The starting design was a 121-residue nanobody (VHH) modelled against a DUF5615 domain-containing protein, with its CDR2 lying along a target strand and reaching across to a neighbouring helix.

Target sequence, possibly one domain of the protein: MKFVVDAQLPPSLADWLKTQGFDADHVSSLLSLDASDDDIWRLARTERRIIVTKDRDFALWASDRREGPQVVWLRIGNATTRSLLIWLTPKWPLIQDRLNEGVHLIEVRA

Starting nanobody: QVQLQESGGGLVQPGGSLRLSCAASGFISSNTVMSWVRQAPGEGREWVSSINESLGIIWYADSVKGRFTIARDNVKNTLYLLMDSLKSDDTAVYYCAKLAGVSNVNSAAYWGQGTQVTVSS

Folding the sequences together gives this model.
Amino acid sequence: MKFVVDAQLPPSLADWLKTQGFDADHVSSLLSLDASDDDIWRLARTERRIIVTKDRDFALWASDRREGPQVVWLRIGNATTRSLLIWLTPKWPLIQDRLNEGVHLIEVRA
Amino acid sequence: QVQLQESGGGLVQPGGSLRLSCAASGFISSNTVMSWVRQAPGEGREWVSSINESLGIIWYADSVKGRFTIARDNVKNTLYLLMDSLKSDDTAVYYCAKLAGVSNVNSAAYWGQGTQVTVSS
Repeated sequence: MKFVVDAQLPPSLADWLKTQGFDADHVSSLLSLDASDDDIWRLARTERRIIVTKDRDFALWASDRREGPQVVWLRIGNATTRSLLIWLTPKWPLIQDRLNEGVHLIEVRA
Repeated sequence: QVQLQESGGGLVQPGGSLRLSCAASGFISSNTVMSWVRQAPGEGREWVSSINESLGIIWYADSVKGRFTIARDNVKNTLYLLMDSLKSDDTAVYYCAKLAGVSNVNSAAYWGQGTQVTVSS
């Protein structure tokens, strides 16, 4: 599985995904700093990357059947990188299993 | 063994809303993944949405995301499906279920009896 981590999330999340054995990049390493959500969507679709985001708009865009990338929507407020990873780590096995089953939208609430 | 009972179905016009409930007769851990599944006349079962309340993880089928919301009330031992912007394609019997996986309808451990939702002008 390949991932792109959205600008609102820390680059360390992409690094953490790499330690889990995935191909993952933060959007800052793939696109310009002023890249739009549209640019991120097209990149993810073209390169077959799963989008990890805090942005509700990606959840709506993934509402089309099989036309878009899979989305993991993290509904966490402002958090340190440490708090984010502590919060996400115990949830990740269930998230990963469903991404492997082809689920297109996974919402994770705080 | 847990028994599940769905309610809240009915006849509604397109664009309308319904809230489905699923009452459980026994203990279901908040860590148990609970699901909604629907079956239209003459069709196979379609997974709709699932929730792990303990972890706060929710999964939606593409056909319903942005329109449906799953929720669980552990105090009332009740699973909900809030359906907005209903379309004729949403007409089905809706079941709550415990699936072995999140979205694999062939792996159900428990099913309710279902509640009919009809979306018709």

All structures and binding effects described here were computed, and however plausible, none was measured. Residues are numbered sequentially along each chain, not by an antibody scheme.

The nanobody's G56, I58 and Y60 formed backbone hydrogen bonds with the target strand at R109, E107 and L105, respectively. Between them, I57 and W59 rested against a largely hydrophobic surface around target L94. Nanobody E53 formed a salt bridge with target R109, CDR3 reached the helix at R98 and E101, and framework side chains met the target's V103, H104 and L105. Each candidate was made from, and compared with, the current lead, initially this design.

## Candidate 1: W59I

W59I replaced the CDR2 tryptophan that lay against target L94, R98, V103 and I106. The result was a predicted loss. The complex could not be modelled reliably, but isoleucine was probably too small to span the surface covered by the indole ring.

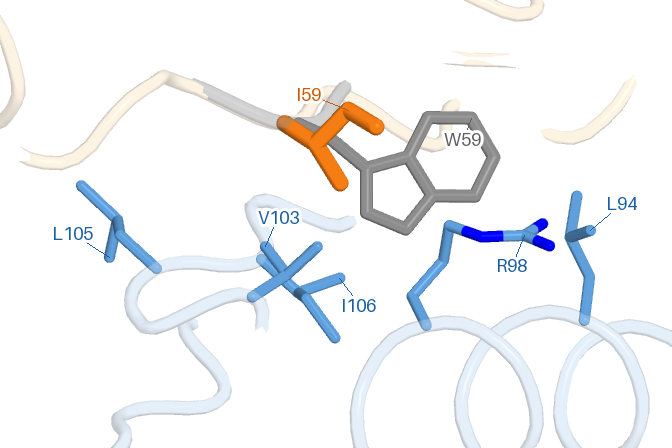
W59I beside target L94, R98, V103 and I106, with the old side chain gray, the new one orange and target residues blue. Throughout, dashed lines are the polar contacts of just the one model drawn; the text goes by what most predictions agree on, which may be fewer bonds.

## Candidate 2: I57Q/V102Q

I57Q/V102Q put glutamine at two nanobody positions: I57, which contacted target K91, L94 and I95, and V102, which contacted target R98. This candidate came out far behind in the prediction, with no dependable placement. Polar amides may have suited these surfaces poorly, although the two effects could not be separated.

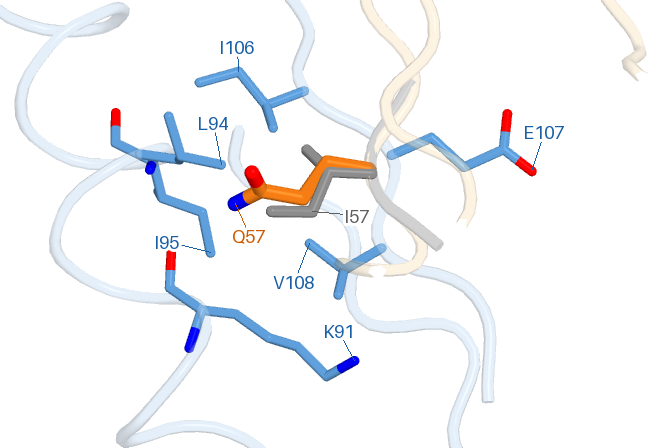
I57Q, superimposed on the earlier design's pose, with target K91, L94, I95 and V108.

## Candidate 3: G56S/S103T

G56S/S103T changed the glycine bonded to the backbone of target R109 and the CDR3 serine hydrogen-bonded to target E101. The pair underperformed in silico. Its binding geometry was uncertain; a side chain at position 56 might have disturbed strand pairing, but either substitution could have been responsible.

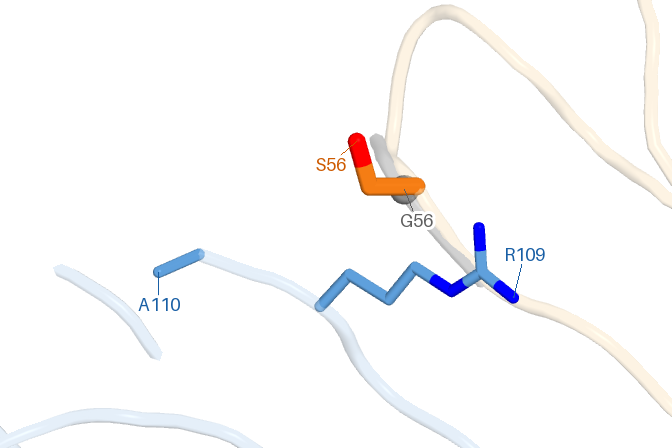
G56S next to target R109 and A110.

## Candidate 4: L55Q/G56W

L55Q/G56W altered adjacent CDR2 residues that made backbone hydrogen bonds to target K91 and R109, respectively. By the model, the candidate was much less likely to bind. No trustworthy arrangement emerged. Tryptophan may have crowded a site suited to glycine, with the loss of leucine's hydrophobic surface a possible further cost.

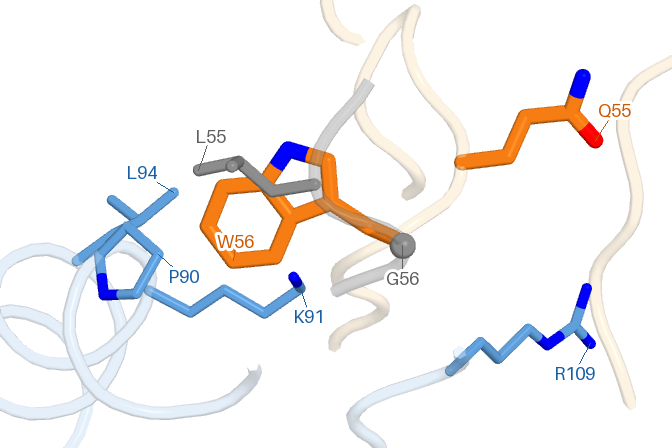
L55Q/G56W with target P90, K91, L94 and R109.

## Candidate 5: I57R

I57R introduced arginine where isoleucine had leaned on K91, L94 and I95 of the target helix. It was predicted to diminish binding sharply. The new contacts could not be established, but a long, charged side chain would plausibly be costly to bury among hydrophobic residues and beside a lysine.

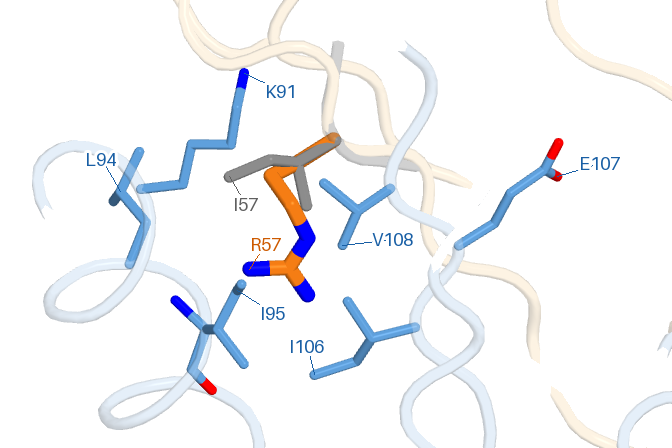
I57R, overlaid on the earlier design's pose, among target K91, L94, I95 and I106.

## Candidate 6: W59H

W59H placed a different aromatic ring at the position touching target L94, R98, V103 and I106. A large predicted loss followed, and the nanobody's placement was unresolved. Aromatic character alone appeared insufficient, since histidine is smaller and more polar than tryptophan.

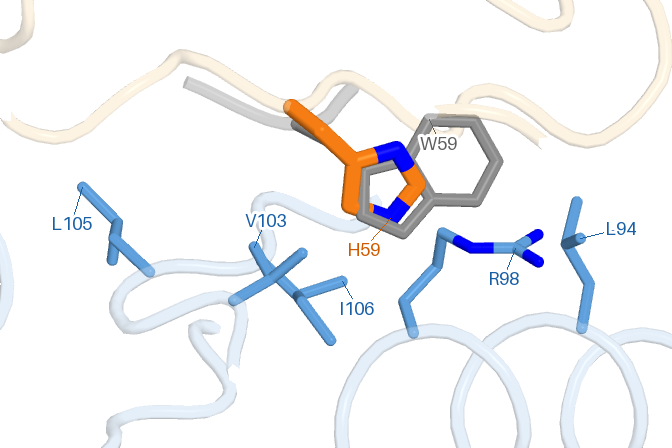
W59H facing target L94, R98, V103 and I106.

## Candidate 7: E53L/I58R

E53L/I58R replaced the glutamate paired with target R109 and the isoleucine lying across target E107 and R109. The candidate came out behind in the prediction. Without a reliable complex, the explanation remained tentative: removing a negative charge and adding a positive one near R109 may have been electrostatically unfavourable.

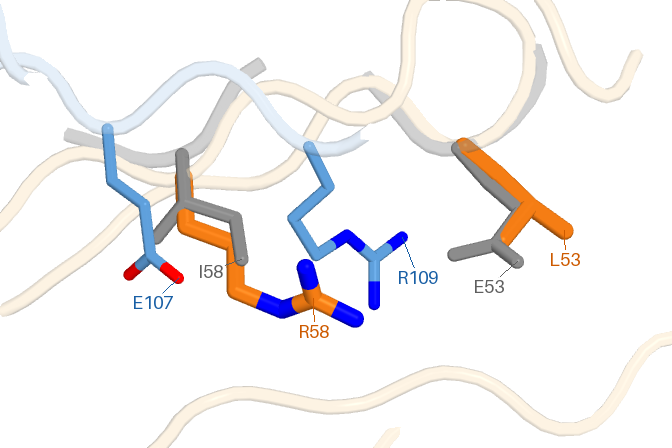
E53L/I58R, laid onto the earlier design's pose, with target E107 and R109.

## Candidate 8: G101N

G101N added a side chain to a CDR3 glycine that only grazed target R98. It outperformed the starting design in silico by a wide margin and became the current lead. The asparagine made just marginal contact with target E101, while nanobody W47 lost its contact with target V103. These contacts did not explain the gain; one possibility was that replacing glycine restrained CDR3 in a useful conformation.

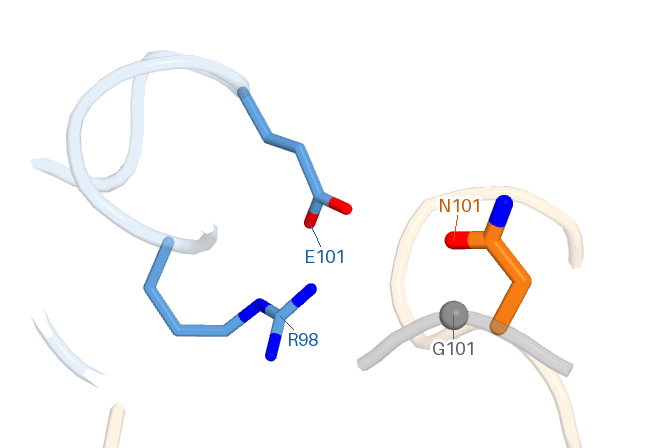
Nanobody G101N near target R98 and E101.

## Candidate 9: I57M

With G101N carried forward, I57M exchanged the isoleucine, now contacting target K91 and L94, for methionine. The model made this candidate far less likely to bind and gave it no settled position. Because methionine is also hydrophobic, the result suggested a need for isoleucine's compact, branched shape.

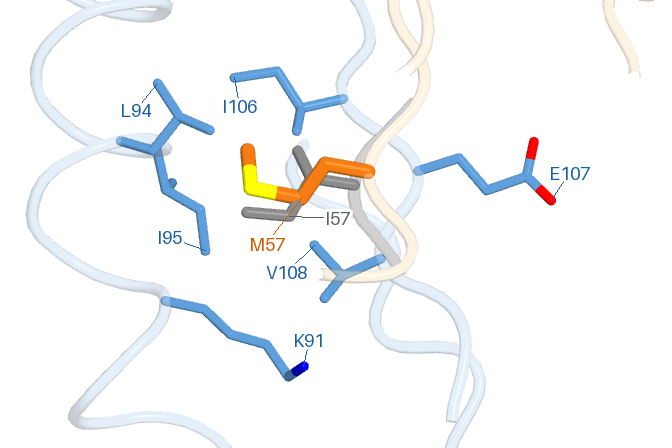
I57M among target K91, L94, I95 and V108.

## Candidate 10: N52H

N52H changed a CDR2 asparagine that rested against target L94. It produced a predicted gain, making N52H/G101N the current lead. Histidine kept the L94 contact, and framework K65 gained one with target H104. The ring may have offered the leucine a broader surface while remaining able to form hydrogen bonds.

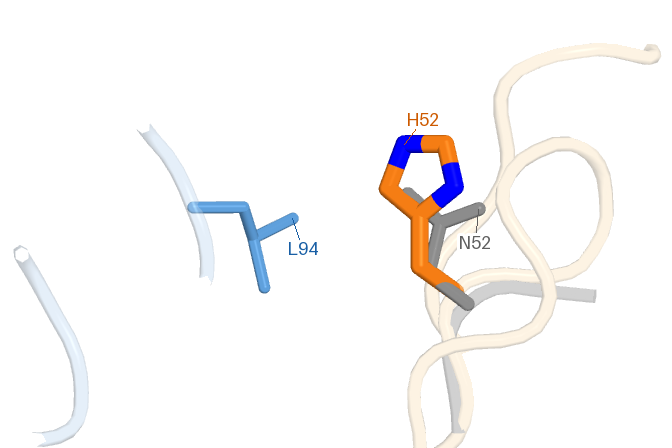
N52H beside target L94.

## Candidate 11: I58P/S103G

In I58P/S103G, proline replaced the residue paired with the backbone of target E107, and glycine replaced a serine that by now only brushed target E101. The candidate underperformed heavily in silico and could not be placed with confidence. Proline lacks a backbone amide hydrogen and probably disrupted strand pairing, though added CDR3 flexibility could also have contributed.

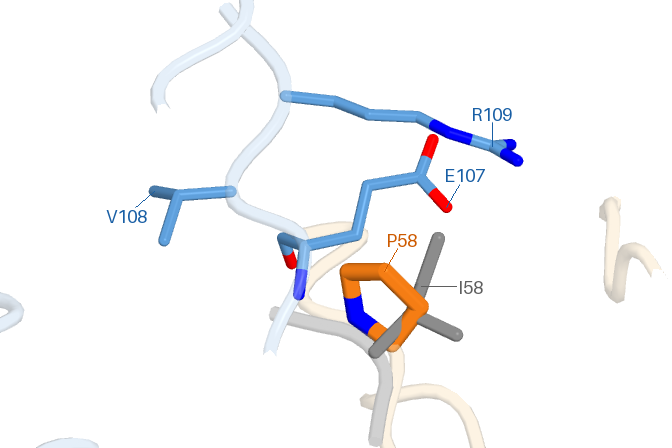
I58P, superimposed on the earlier design's pose, along target E107, V108 and R109.

## Candidate 12: I57L

I57L moved the branch point of the side chain contacting target K91, L94 and I95. The predicted loss was large. Leucine retained L94 and I95 but exchanged K91 for target V108. Nanobody W59 lost target L94, and Y60 lost its packing against target L105 and its hydrogen bond to E107. Even an isomer thus seemed to unsettle its neighbours, consistent with a strict shape requirement.

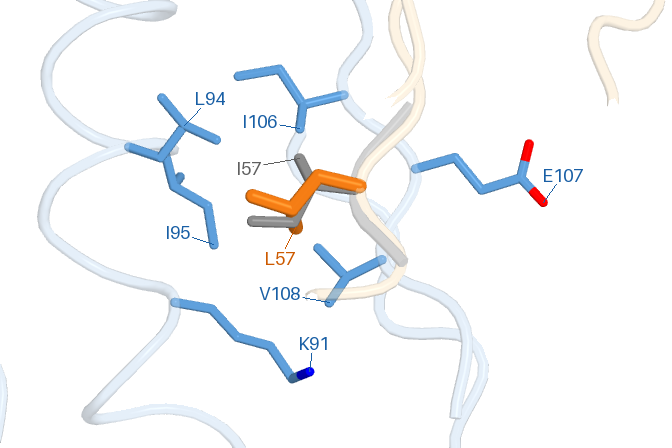
I57L with target K91, L94, I95 and V108.

## Candidate 13: L55I

L55I altered the leucine that touched target L94 and made a backbone hydrogen bond to K91. This candidate fell far behind the current lead in the prediction. Isoleucine preserved both interactions and added packing against K91, but nanobody W59 lost contact with L94. Branching nearer the backbone may have shifted CDR2, although the contacts accounted only partly for so large an effect.

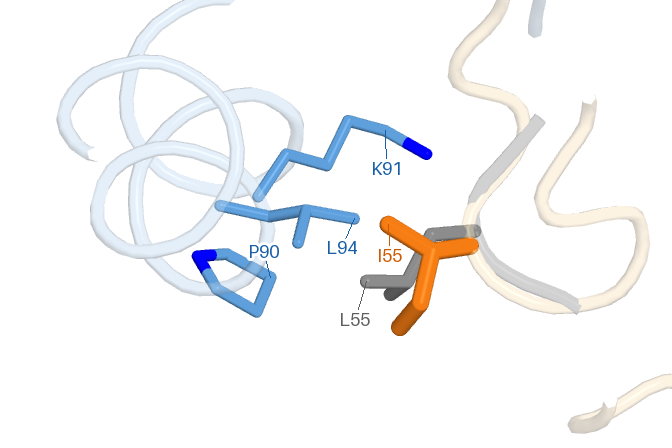
L55I near target P90, K91 and L94.

## Candidate 14: H52L

H52L substituted leucine for the histidine lying against target L94. Binding was predicted to diminish greatly. Leucine scarcely reached L94, nanobody L55 and W59 both lost that residue, and Y60 lost its hydrogen bond to target E107. New contacts from nanobody W47 to target V103 and from V102 to target R98 evidently did not compensate. Position 52 seemed to favour a flat, polar group over an aliphatic one.

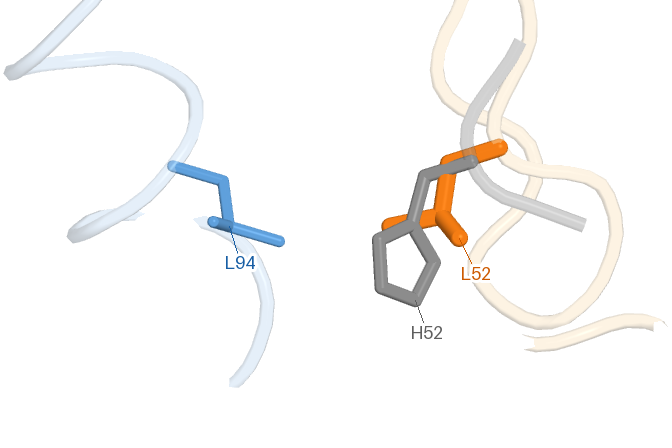
H52L beside target L94.

## Candidate 15: I58M/V102F

I58M/V102F changed the isoleucine lying over target E107 and R109, together with a CDR3 valine that now only skimmed target R98. The pair came out ahead in the prediction and became the current lead, retaining N52H/G101N.

M58 kept the backbone bond and packing with E107 but no longer lay against R109. That arginine lost a backbone hydrogen bond with nanobody I70 and gained one, plus a salt bridge, with E53. F102 contacted target R98, E101 and V103. Broader coverage by the phenyl ring and the restored charge pair were both plausible contributors, but neither substitution was tested alone.

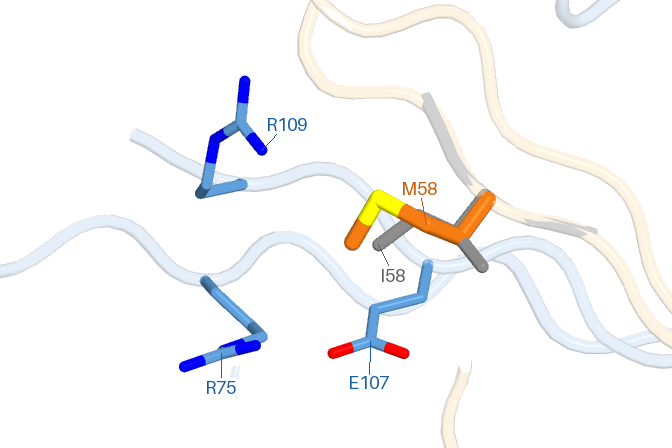
I58M with target R75, E107 and R109.

## Candidate 16: W59E

W59E put an acidic side chain in place of the tryptophan spanning target L94, R98, V103 and I106. By the model, binding became much less likely. Glutamate formed a salt bridge with R98 and still touched V103, but gave up L94 and I106. Nanobody E53 also lost its bonds to target R109, and Y60 its backbone bond to target L105. As with the other replacements here, the missing indole surface was the likely cause.

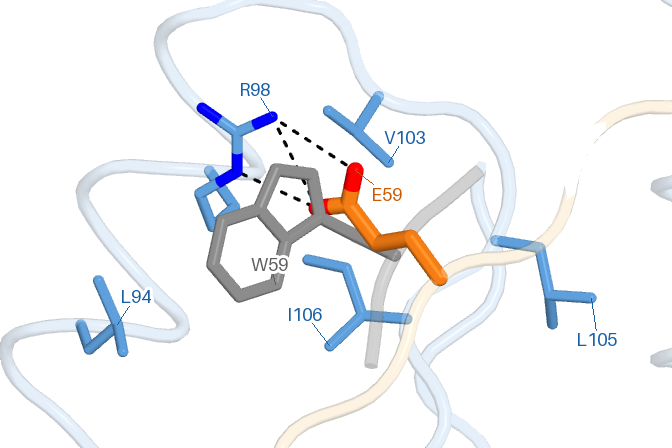
W59E facing target L94, R98, V103 and I106.

## Candidate 17: L55I/M58Y

L55I/M58Y changed the leucine beside target K91 and L94 and the methionine paired with target E107. The combination underperformed markedly in silico. I55 added packing against K91 and Y58 against target R109, but nanobody H52 lost L94. R109 regained its backbone bond with nanobody I70 and lost both bonds to E53. Since L55I alone had caused a large predicted loss, tyrosine's own effect remained unclear.

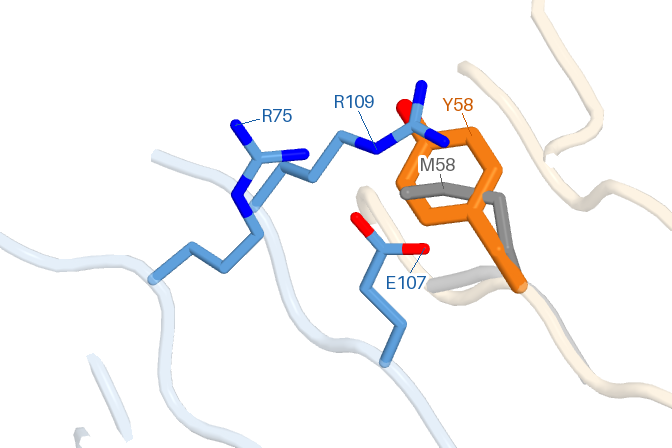
M58Y with target R75, E107 and R109.

## The resulting design and the target's preferences

The best design overall was candidate 15, carrying N52H/I58M/G101N/V102F. It came out far ahead of the starting design in the prediction, with a confidently modelled interface.

Final nanobody: QVQLQESGGGLVQPGGSLRLSCAASGFISSNTVMSWVRQAPGEGREWVSSIHESLGIMWYADSVKGRFTIARDNVKNTLYLLMDSLKSDDTAVYYCAKLANFSNVNSAAYWGQGTQVTVSS

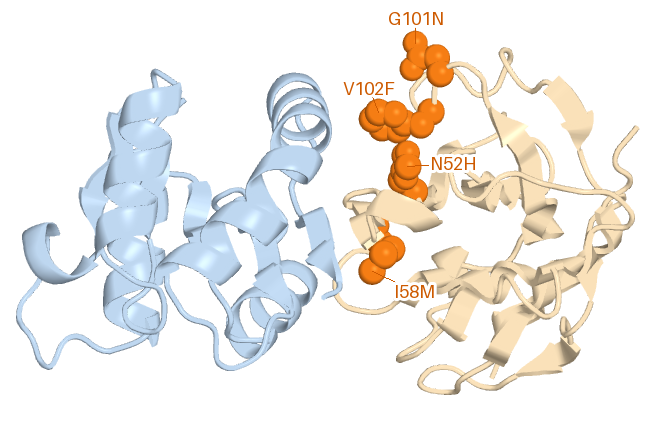
The whole final complex, with the target pale blue, the nanobody pale orange and side chains that differ from the start as orange spheres.

The predictions favoured a binder that paired its backbone with the target's L105–R109 strand through positions 56, 58 and 60 while covering the helix around target L94. That surface was best served by isoleucine at nanobody position 57 and tryptophan at 59, supported by leucine at 55 and histidine at 52. In CDR3, asparagine was strongly preferred to glycine at 101, for unclear reasons. A flexible methionine at 58 and an aromatic ring at 102 were favoured as a pair, with E53 supplying a negative charge opposite target R109.

The predictions argued against smaller or polar residues at 59, charge at 57, and even conservative hydrophobic exchanges at 55 and 57. Proline at 58 and side chains at 56 also looked unfavourable, though they were tested only alongside other substitutions. An added contact or salt bridge brought no predicted benefit when the fit around target L94 was disturbed.